# Tuning an antibody against a Siphonobacter ACT domain protein

The target is an ACT domain-containing protein from Siphonobacter, and the sequence here may be just one domain of it. The binding site spans a set of strands, an adjacent helix and the tail that ends the chain.

Target sequence: MNQSILRIQVIGNASQKLVFNVLNAINRRKGNRVRQMDFAYRDKSQRGFLNVELHEPEHVLIRRISAVEGVVRVNSVAAF

The binder is an antibody Fv with a heavy chain (HC) and a light chain (LC).

Starting design: VH: EVQLQESGTELVKPGASVKISCKASGYTFTDFAIHWVKQRPEQGLEWIGYINPENGDTKYNEKFKVKATLTADQSSSTAYMQLNSLTSEDSAVYFCKRGFDYQTGADYWGQGTTLTVSS VL: DIELTQSPSSLSASLGGKVTITCKASQDVLGKVGWYQHKPGKGPRLLIHYASSLAPGIPSRFRGSGSGRDYSFSISNLEGGDIATYYCLQTYSDPTFGGGTKLEIK

The two are predicted to dock like this:
Amino acid sequence: MNQSILRIQVIGNASQKLVFNVLNAINRRKGNRVRQMDFAYRDKSQRGFLNVELHEPEHVLIRRISAVEGVVRVNSVAAF
Amino acid sequence: EVQLQESGTELVKPGASVKISCKASGYTFTDFAIHWVKQRPEQGLEWIGYINPENGDTKYNEKFKVKATLTADQSSSTAYMQLNSLTSEDSAVYFCKRGFDYQTGADYWGQGTTLTVSS
Amino acid sequence: DIELTQSPSSLSASLGGKVTITCKASQDVLGKVGWYQHKPGKGPRLLIHYASSLAPGIPSRFRGSGSGRDYSFSISNLEGGDIATYYCLQTYSDPTFGGGTKLEIK
Repeated sequence: MNQSILRIQVIGNASQKLVFNVLNAINRRKGNRVRQMDFAYRDKSQRGFLNVELHEPEHVLIRRISAVEGVVRVNSVAAF
Repeated sequence: EVQLQESGTELVKPGASVKISCKASGYTFTDFAIHWVKQRPEQGLEWIGYINPENGDTKYNEKFKVKATLTADQSSSTAYMQLNSLTSEDSAVYFCKRGFDYQTGADYWGQGTTLTVSS
Repeated sequence: DIELTQSPSSLSASLGGKVTITCKASQDVLGKVGWYQHKPGKGPRLLIHYASSLAPGIPSRFRGSGSGRDYSFSISNLEGGDIATYYCLQTYSDPTFGGGTKLEIK
């Protein structure tokens, strides 16, 4: 079917590896592409989003990101 | 405690416009889209569209693209749906709904706004 | 748009009994089917998501199953509080709902 751009919000700890590990989780599925991302540190946490061209079911990706060490919260913003 | 409080019941004349509000509380408003759903007793449930309050992005069901306009106000944590050029076909209950949370399985709906369009 | 054909449109059953509702999608929806309970004057209540996963707080007498285009939903040990209209929903694409099933308990 049509490719979709999934906007994923992530909140996690202040580890400098957090964003790298999230990107690795996304890229584990061939064909997934991060089209845009923006993360910022605030106090002892990081918050940001990724716009992902998705080639797998969104709940599968969300589960995989939520299992990344240091991820506190992940959600698909437009999910019904 | 997450709550979506909709504006009250509306009685309006054909041709008018109405703006229904959905005030969110108990969570960070910009973390989830707000969806809108139309319910008529004989016709069931229809998805109207959503708005992402963070950036104002919208998506509409093609059936409602001309009829409905979705907006959000971050400062008041309130989403709005304006319905234009009202006809009797627009008489329905309208729900706002927060986006589904894949991490927790949480699902939250407003109480519904009853719109009656009568001459 | 993905069309969901929900059957039956109405049901009548006895307390303590079991009912089954089916939902057929016009294409494969990859298990992205949910089931809602709706009672007049209230917002819809999610019972099942992703074909078979219970929503928080929903008792296990509510069950969902299926894959591909074919999904089913059942309620066991029917109670008076189960009188409602039930809808299937797909979220593989822009959401669409089945036509609904009115459940009465005699």

Nothing here is measured in a lab: every structure and outcome is a computed prediction. Numbering runs sequentially along each chain rather than following an antibody scheme. Binder residues carry HC or LC, and unprefixed residues belong to the target.

In the starting design, which is our first lead, the target's F80 sits between the two chains while HC CDR3 reaches across strand and helix.

## 1. HC E54→Q and HC Y102→P

Against the target, this variant is predicted to perform far worse than the current lead. In CDR3, HC Y102 hydrogen-bonds to E58 and lies against E58, H59, I62, S76 and A79. Proline touches only I62 and N75. In CDR2, HC Q54 trades a faint brush with R7 for contact with F49. The proline is the likelier culprit, though the pair cannot be separated.

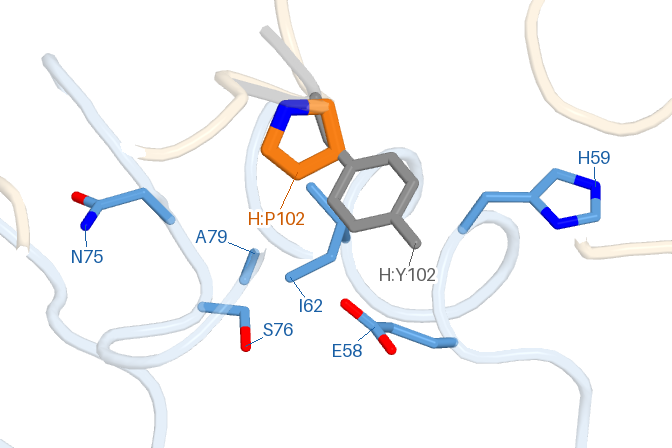
HC Y102→P near E58, H59 and I62, with the old side chain gray, the new one orange and target residues blue. In every panel, a dashed line is a polar contact in that particular model; some don't hold up in repeat predictions, and the text doesn't count them.

## 2. HC Q103→E

Under HC Q103→E, predicted binding is worse. Both side chains at this CDR3 position hydrogen-bond to the V74 backbone, but glutamine also rests against R73 and V74, whereas glutamate shifts to S66. A neutral amide seems to fit better, even with an arginine nearby.

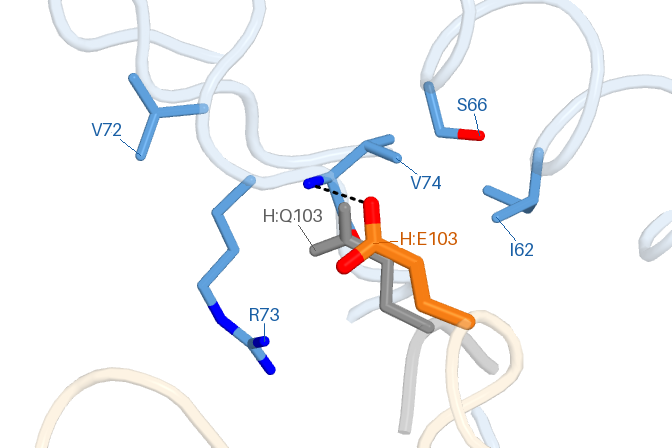
HC Q103→E with S66, R73 and V74.

## 3. HC N52→D and HC Q103→K

The predicted consequence of this pair is weakened binding. HC K103 keeps the V74 backbone bond but leaves R73 for I62. In CDR2, HC D52 settles against V77, and HC D57 gains a salt bridge to R7. Those gains are not enough, perhaps because lysine is a poor neighbor for R73, although either mutation could be responsible.

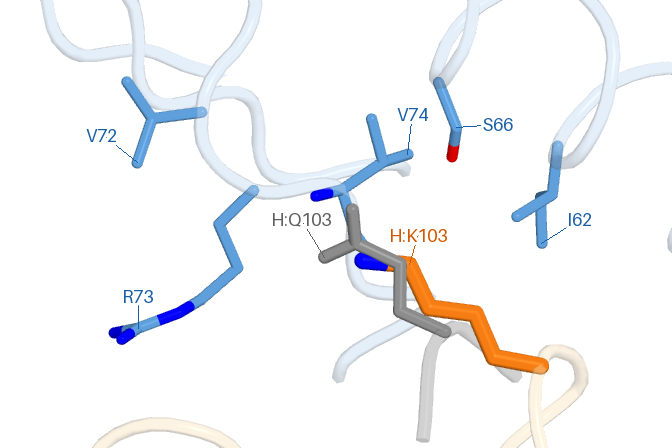
HC Q103→K with I62, R73 and V74.

## 4. HC H35→R

The HC H35→R form is predicted to perform far worse than the current lead. Like histidine, arginine at this CDR1 position bonds to the A78 and A79 backbone and touches A79 and F80. LC Y36 even gains contact with F80. The contacts don't explain the drop, but a long, charged side chain may be costly in so enclosed a spot.

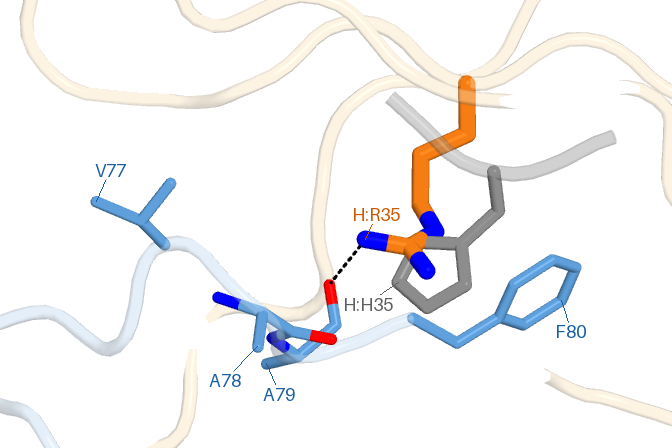
HC H35→R beside A78, A79 and F80.

## 5. HC F100→T and HC Y102→D

With these CDR3 mutations, modelled binding is worse. HC D102 gives up tyrosine's contacts and puts a negative charge near E58. HC T100 still bonds to the F80 backbone but loses its backbone link to A79. Repulsion from E58 is a plausible cause, though neither mutation is tested alone.

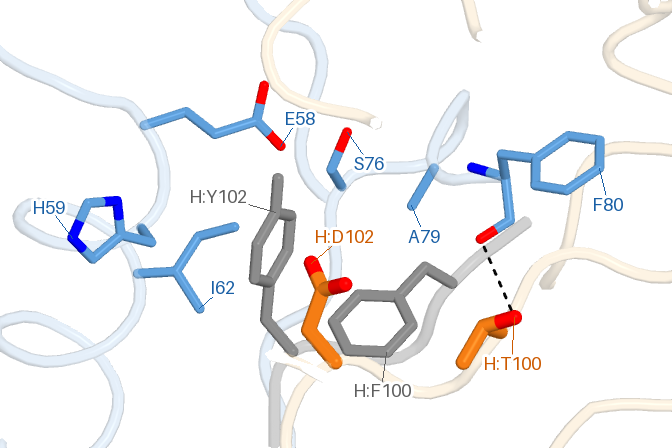
HC Y102→D and HC F100→T with E58, I62, A79 and F80.

## 6. HC Y102→Q

The predicted consequence of HC Y102→Q is strengthened binding, and this variant becomes the current lead. Glutamine keeps the E58 hydrogen bond and stays against I62, S76 and A79. It lets go of H59, but its side chain now bonds to the S76 backbone and its own backbone to N75. HC F100 also bonds to N75, while some bonds to the F80 backbone lapse. The slim amide apparently links helix and strand better than the ring does.

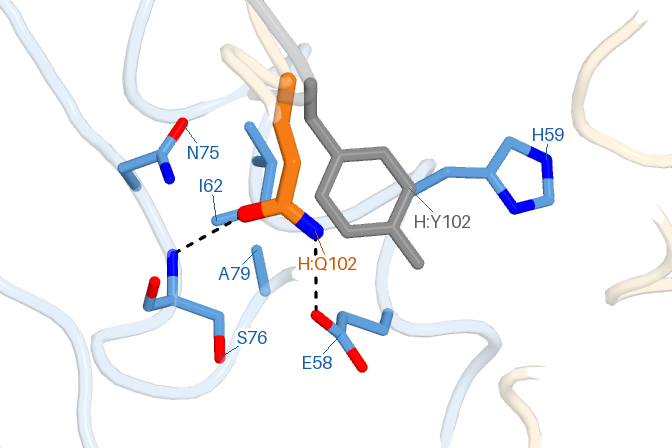
HC Y102→Q among E58, I62, N75 and S76.

## 7. HC F32→Q and HC F100→K

This form is predicted to perform on a par with the current lead, which stays unchanged. In CDR1, HC Q32 replaces ring contact with R73 by hydrogen bonds to R73 and the S76 and V77 backbone. HC K100 loses side-chain contact with A79 and F80 but still bonds through its backbone, and HC Q102 loses its E58 bond. Gains and losses may simply cancel.

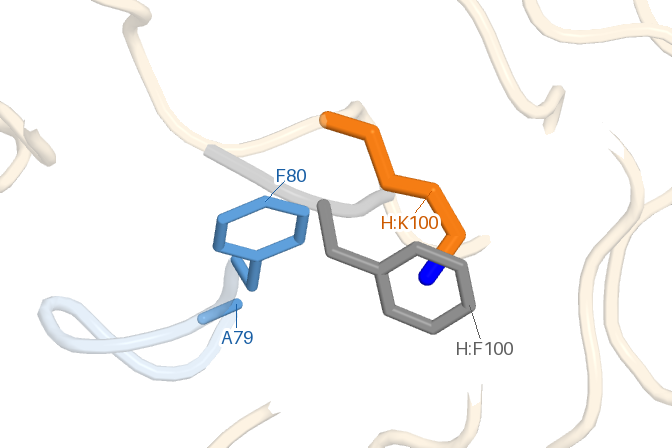
HC F100→K beside A79 and F80.

## 8. HC A33→S and HC N55→Y

Under these mutations, predicted binding is better, and both carry forward into the current lead. In CDR1, alanine only grazes V77, whereas the HC S33 hydroxyl bonds to its backbone. In CDR2, asparagine hardly reaches R7, whereas HC Y55 lays its ring against F49. Around them, HC T30 gains a hydrogen bond to R47, HC N52 one to Q9, and HC E54 a salt bridge to R42. Both mutations look useful, but they share the credit.

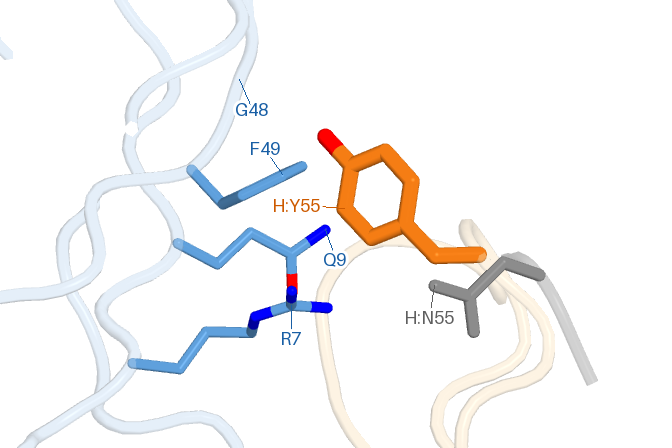
HC N55→Y with R7, Q9 and F49.

## 9. HC S33→G and LC Y50→R

The computed consequence here is greatly weakened binding. Glycine has no hydroxyl to offer V77 and makes no lasting contact. In LC CDR2, arginine keeps tyrosine's contact with H59 and adds a hydrogen bond, but it brings positive charge close to R63. Both the missing bond and the repulsion could hurt.

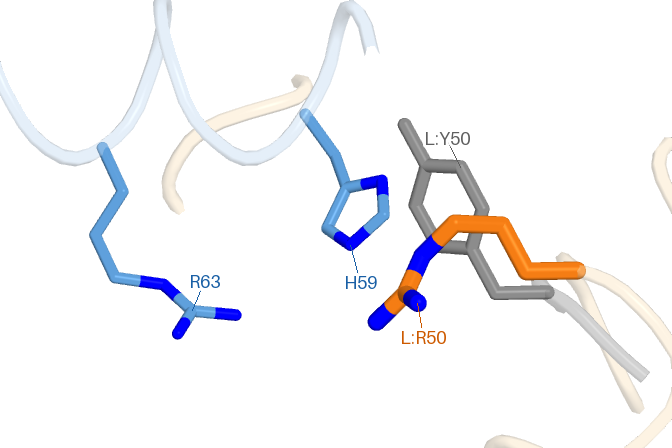
LC Y50→R next to H59 and R63.

## 10. HC Q102→P and HC Q103→K

This variant is predicted to perform far worse than the current lead. Proline lacks both a side-chain amide and a backbone NH, and the network with E58, N75 and S76 shrinks to a faint touch on N75. HC K103 leaves S66, R73 and V74 to bond with the V72 backbone. Each mutation has appeared in an earlier losing pair, and together they seem to undo much of CDR3's grip.

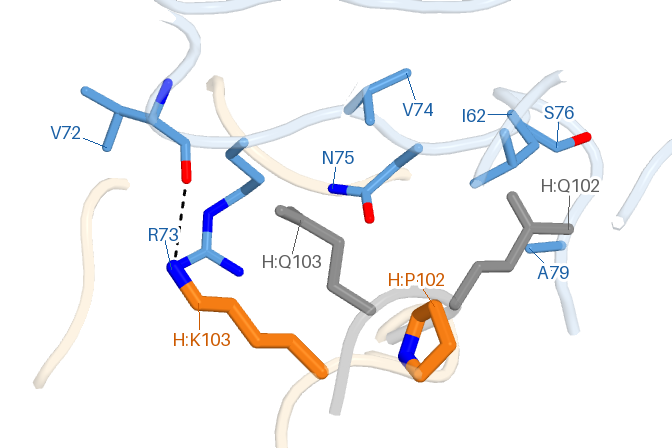
HC Q102→P and HC Q103→K with V72, V74, N75 and S76.

## 11. HC S33→D and LC Y50→A

With this pair, expected binding is much worse. HC D33 touches V77, but its hydrogen bond moves to the A78 backbone. LC A50 is too short to keep the H59 contact. A charge may be awkward so close to the target's backbone, though losing the tyrosine could matter as much.

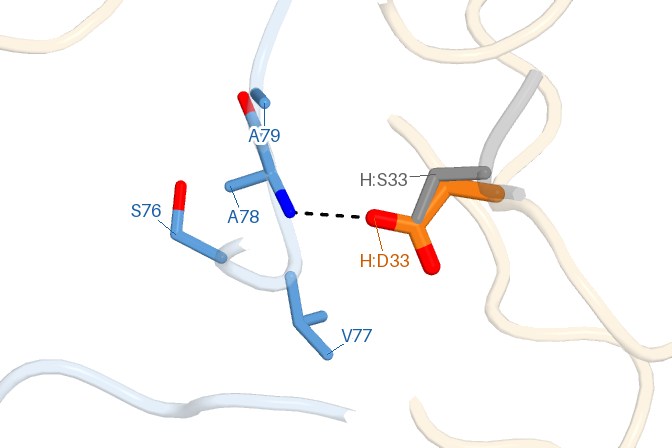
HC S33→D alongside V77 and A78.

## 12. HC D101→N

The predicted consequence of HC D101→N is preserved binding, and the current lead keeps its aspartate. The CDR3 salt bridge to R73 disappears, leaving only glancing contact with R73 and N75, while HC Q103 gains a hydrogen bond to S66. This bridge appears dispensable, possibly because HC D31 also pairs with R73 in the lead.

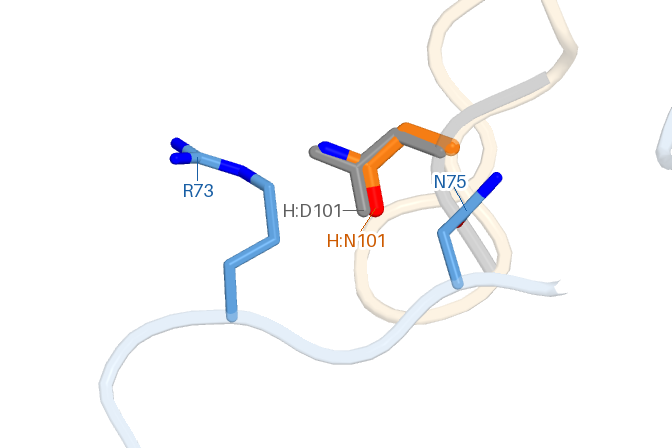
HC D101→N near R73 and N75.

## 13. HC E54→K

The HC E54→K form is predicted to perform worse than the current lead. Glutamate forms salt bridges with R42 and R47, while lysine abandons them and rests on F49. HC T30 also loses its bonds to Q9 and R47. This arginine-rich patch evidently suits an acid better than another positive charge.

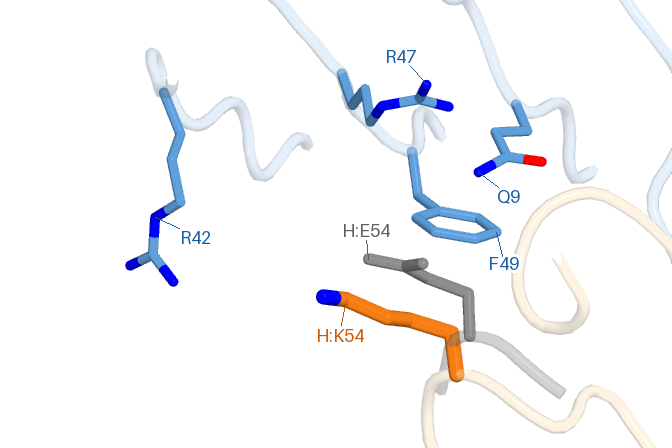
HC E54→K with R42, R47 and F49.

## 14. HC S33→A and HC Q102→Y

Under these reversions to starting residues, predicted binding is far worse. Alanine loses the V77 backbone bond. Tyrosine keeps the E58 bond and regains H59, but gives up glutamine's bonds to N75 and S76. HC Y55 is still present, so it cannot sustain the lead's advantage alone.

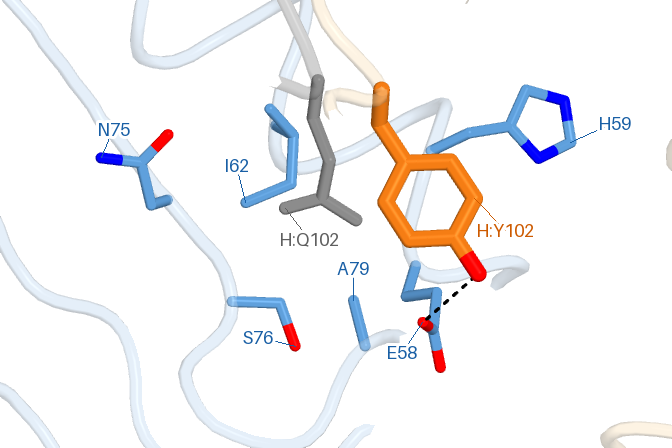
HC Q102→Y among E58, H59, N75 and S76.

## 15. HC T30→S and HC Y50→F

The modelled consequence of this pair is preserved binding, so the current lead stands. In CDR1, HC S30 keeps the side-chain bond to R47 and the backbone bond to Q9, though its backbone lets go of R47. In CDR2, HC F50 covers V77 and A78 as tyrosine does. The threonine methyl and tyrosine hydroxyl seem to add little.

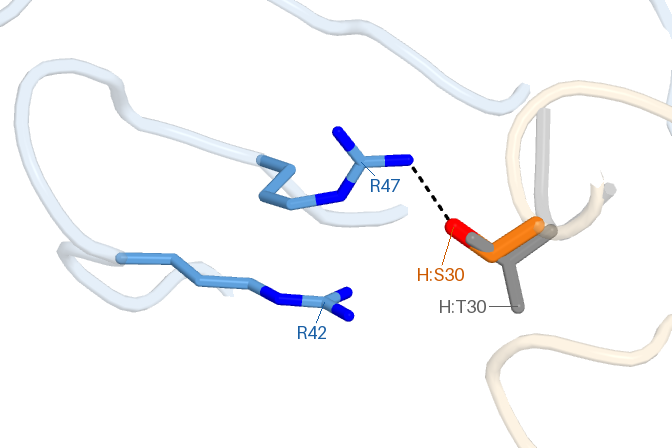
HC T30→S near R42 and R47.

## 16. HC S33→G

This form is predicted to perform worse than the current lead. The V77 backbone bond vanishes, as does the bond from HC N52 to Q9. As a single mutation, it shows that serine contributes, probably through its hydroxyl and perhaps by steadying the loop. The drop is smaller than in variant 9, suggesting that LC Y50→R carries its own cost there.

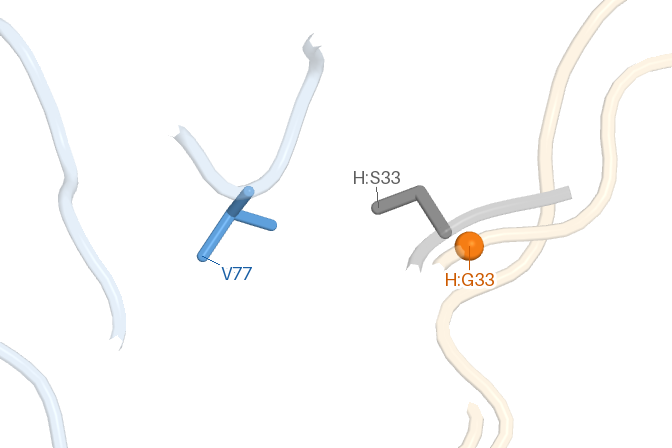
HC S33→G beside V77.

## 17. HC K97→I and HC G99→R

With these CDR3 mutations, predicted binding is far worse. The variant cannot be placed on the target with confidence, so its contacts are unknown. In the lead, HC K97 touches F80 and bonds to its backbone, and HC G99 lies just beside A79 and F80. Isoleucine cannot make that side-chain bond, and arginine may crowd the tail.

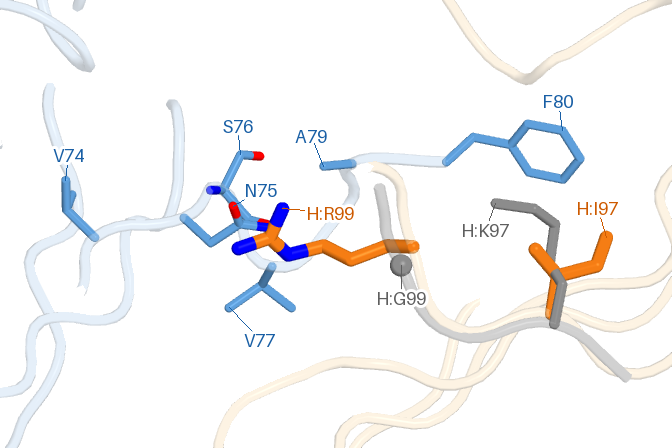
HC G99→R and HC K97→I, laid onto the earlier design's pose, with V77, A79 and F80.

## The final design

The best design overall is variant 8, carrying HC A33→S, HC N55→Y and HC Y102→Q. It is predicted to bind far better than the start, and its interface is modelled with confidence.

Final sequence: VH: EVQLQESGTELVKPGASVKISCKASGYTFTDFSIHWVKQRPEQGLEWIGYINPEYGDTKYNEKFKVKATLTADQSSSTAYMQLNSLTSEDSAVYFCKRGFDQQTGADYWGQGTTLTVSS VL: DIELTQSPSSLSASLGGKVTITCKASQDVLGKVGWYQHKPGKGPRLLIHYASSLAPGIPSRFRGSGSGRDYSFSISNLEGGDIATYYCLQTYSDPTFGGGTKLEIK

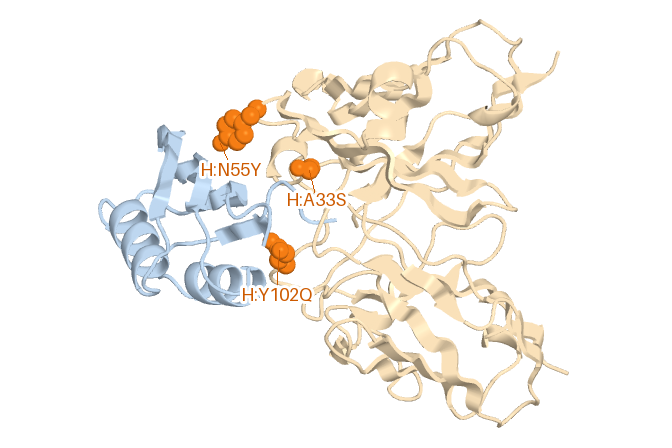
The final complex, with the target pale blue, the binder pale orange and side chains that differ from the start as orange spheres.

## What this target wants

The predictions favor a binder that encloses F80 and hydrogen-bonds along the backbone leading up to it. The pocket is largely hydrophobic, lined by HC V37, HC W47, HC W109, LC L89, LC P95 and LC F97, with HC H35 and HC K97 supplying polar contacts. Small or neutral polar side chains suit the approach: HC S33 for V77, HC Q102 between E58 and S76, and HC Q103 for V74.

Further out, the predictions favor an acid at HC 54 facing R42 and R47, and are consistent with aromatic rings at HC 55 against F49 and LC 50 against H59. HC 30, HC 50 and HC 101 tolerate conservative swaps.

They disfavor arginine at HC 35, glycine at HC 33, lysine at HC 54 and glutamate at HC 103. On the weaker evidence of paired mutations, they also argue against proline at HC 102, lysine at HC 103, like charges beside E58 or R63, and remodelling HC 97 and HC 99 together next to F80.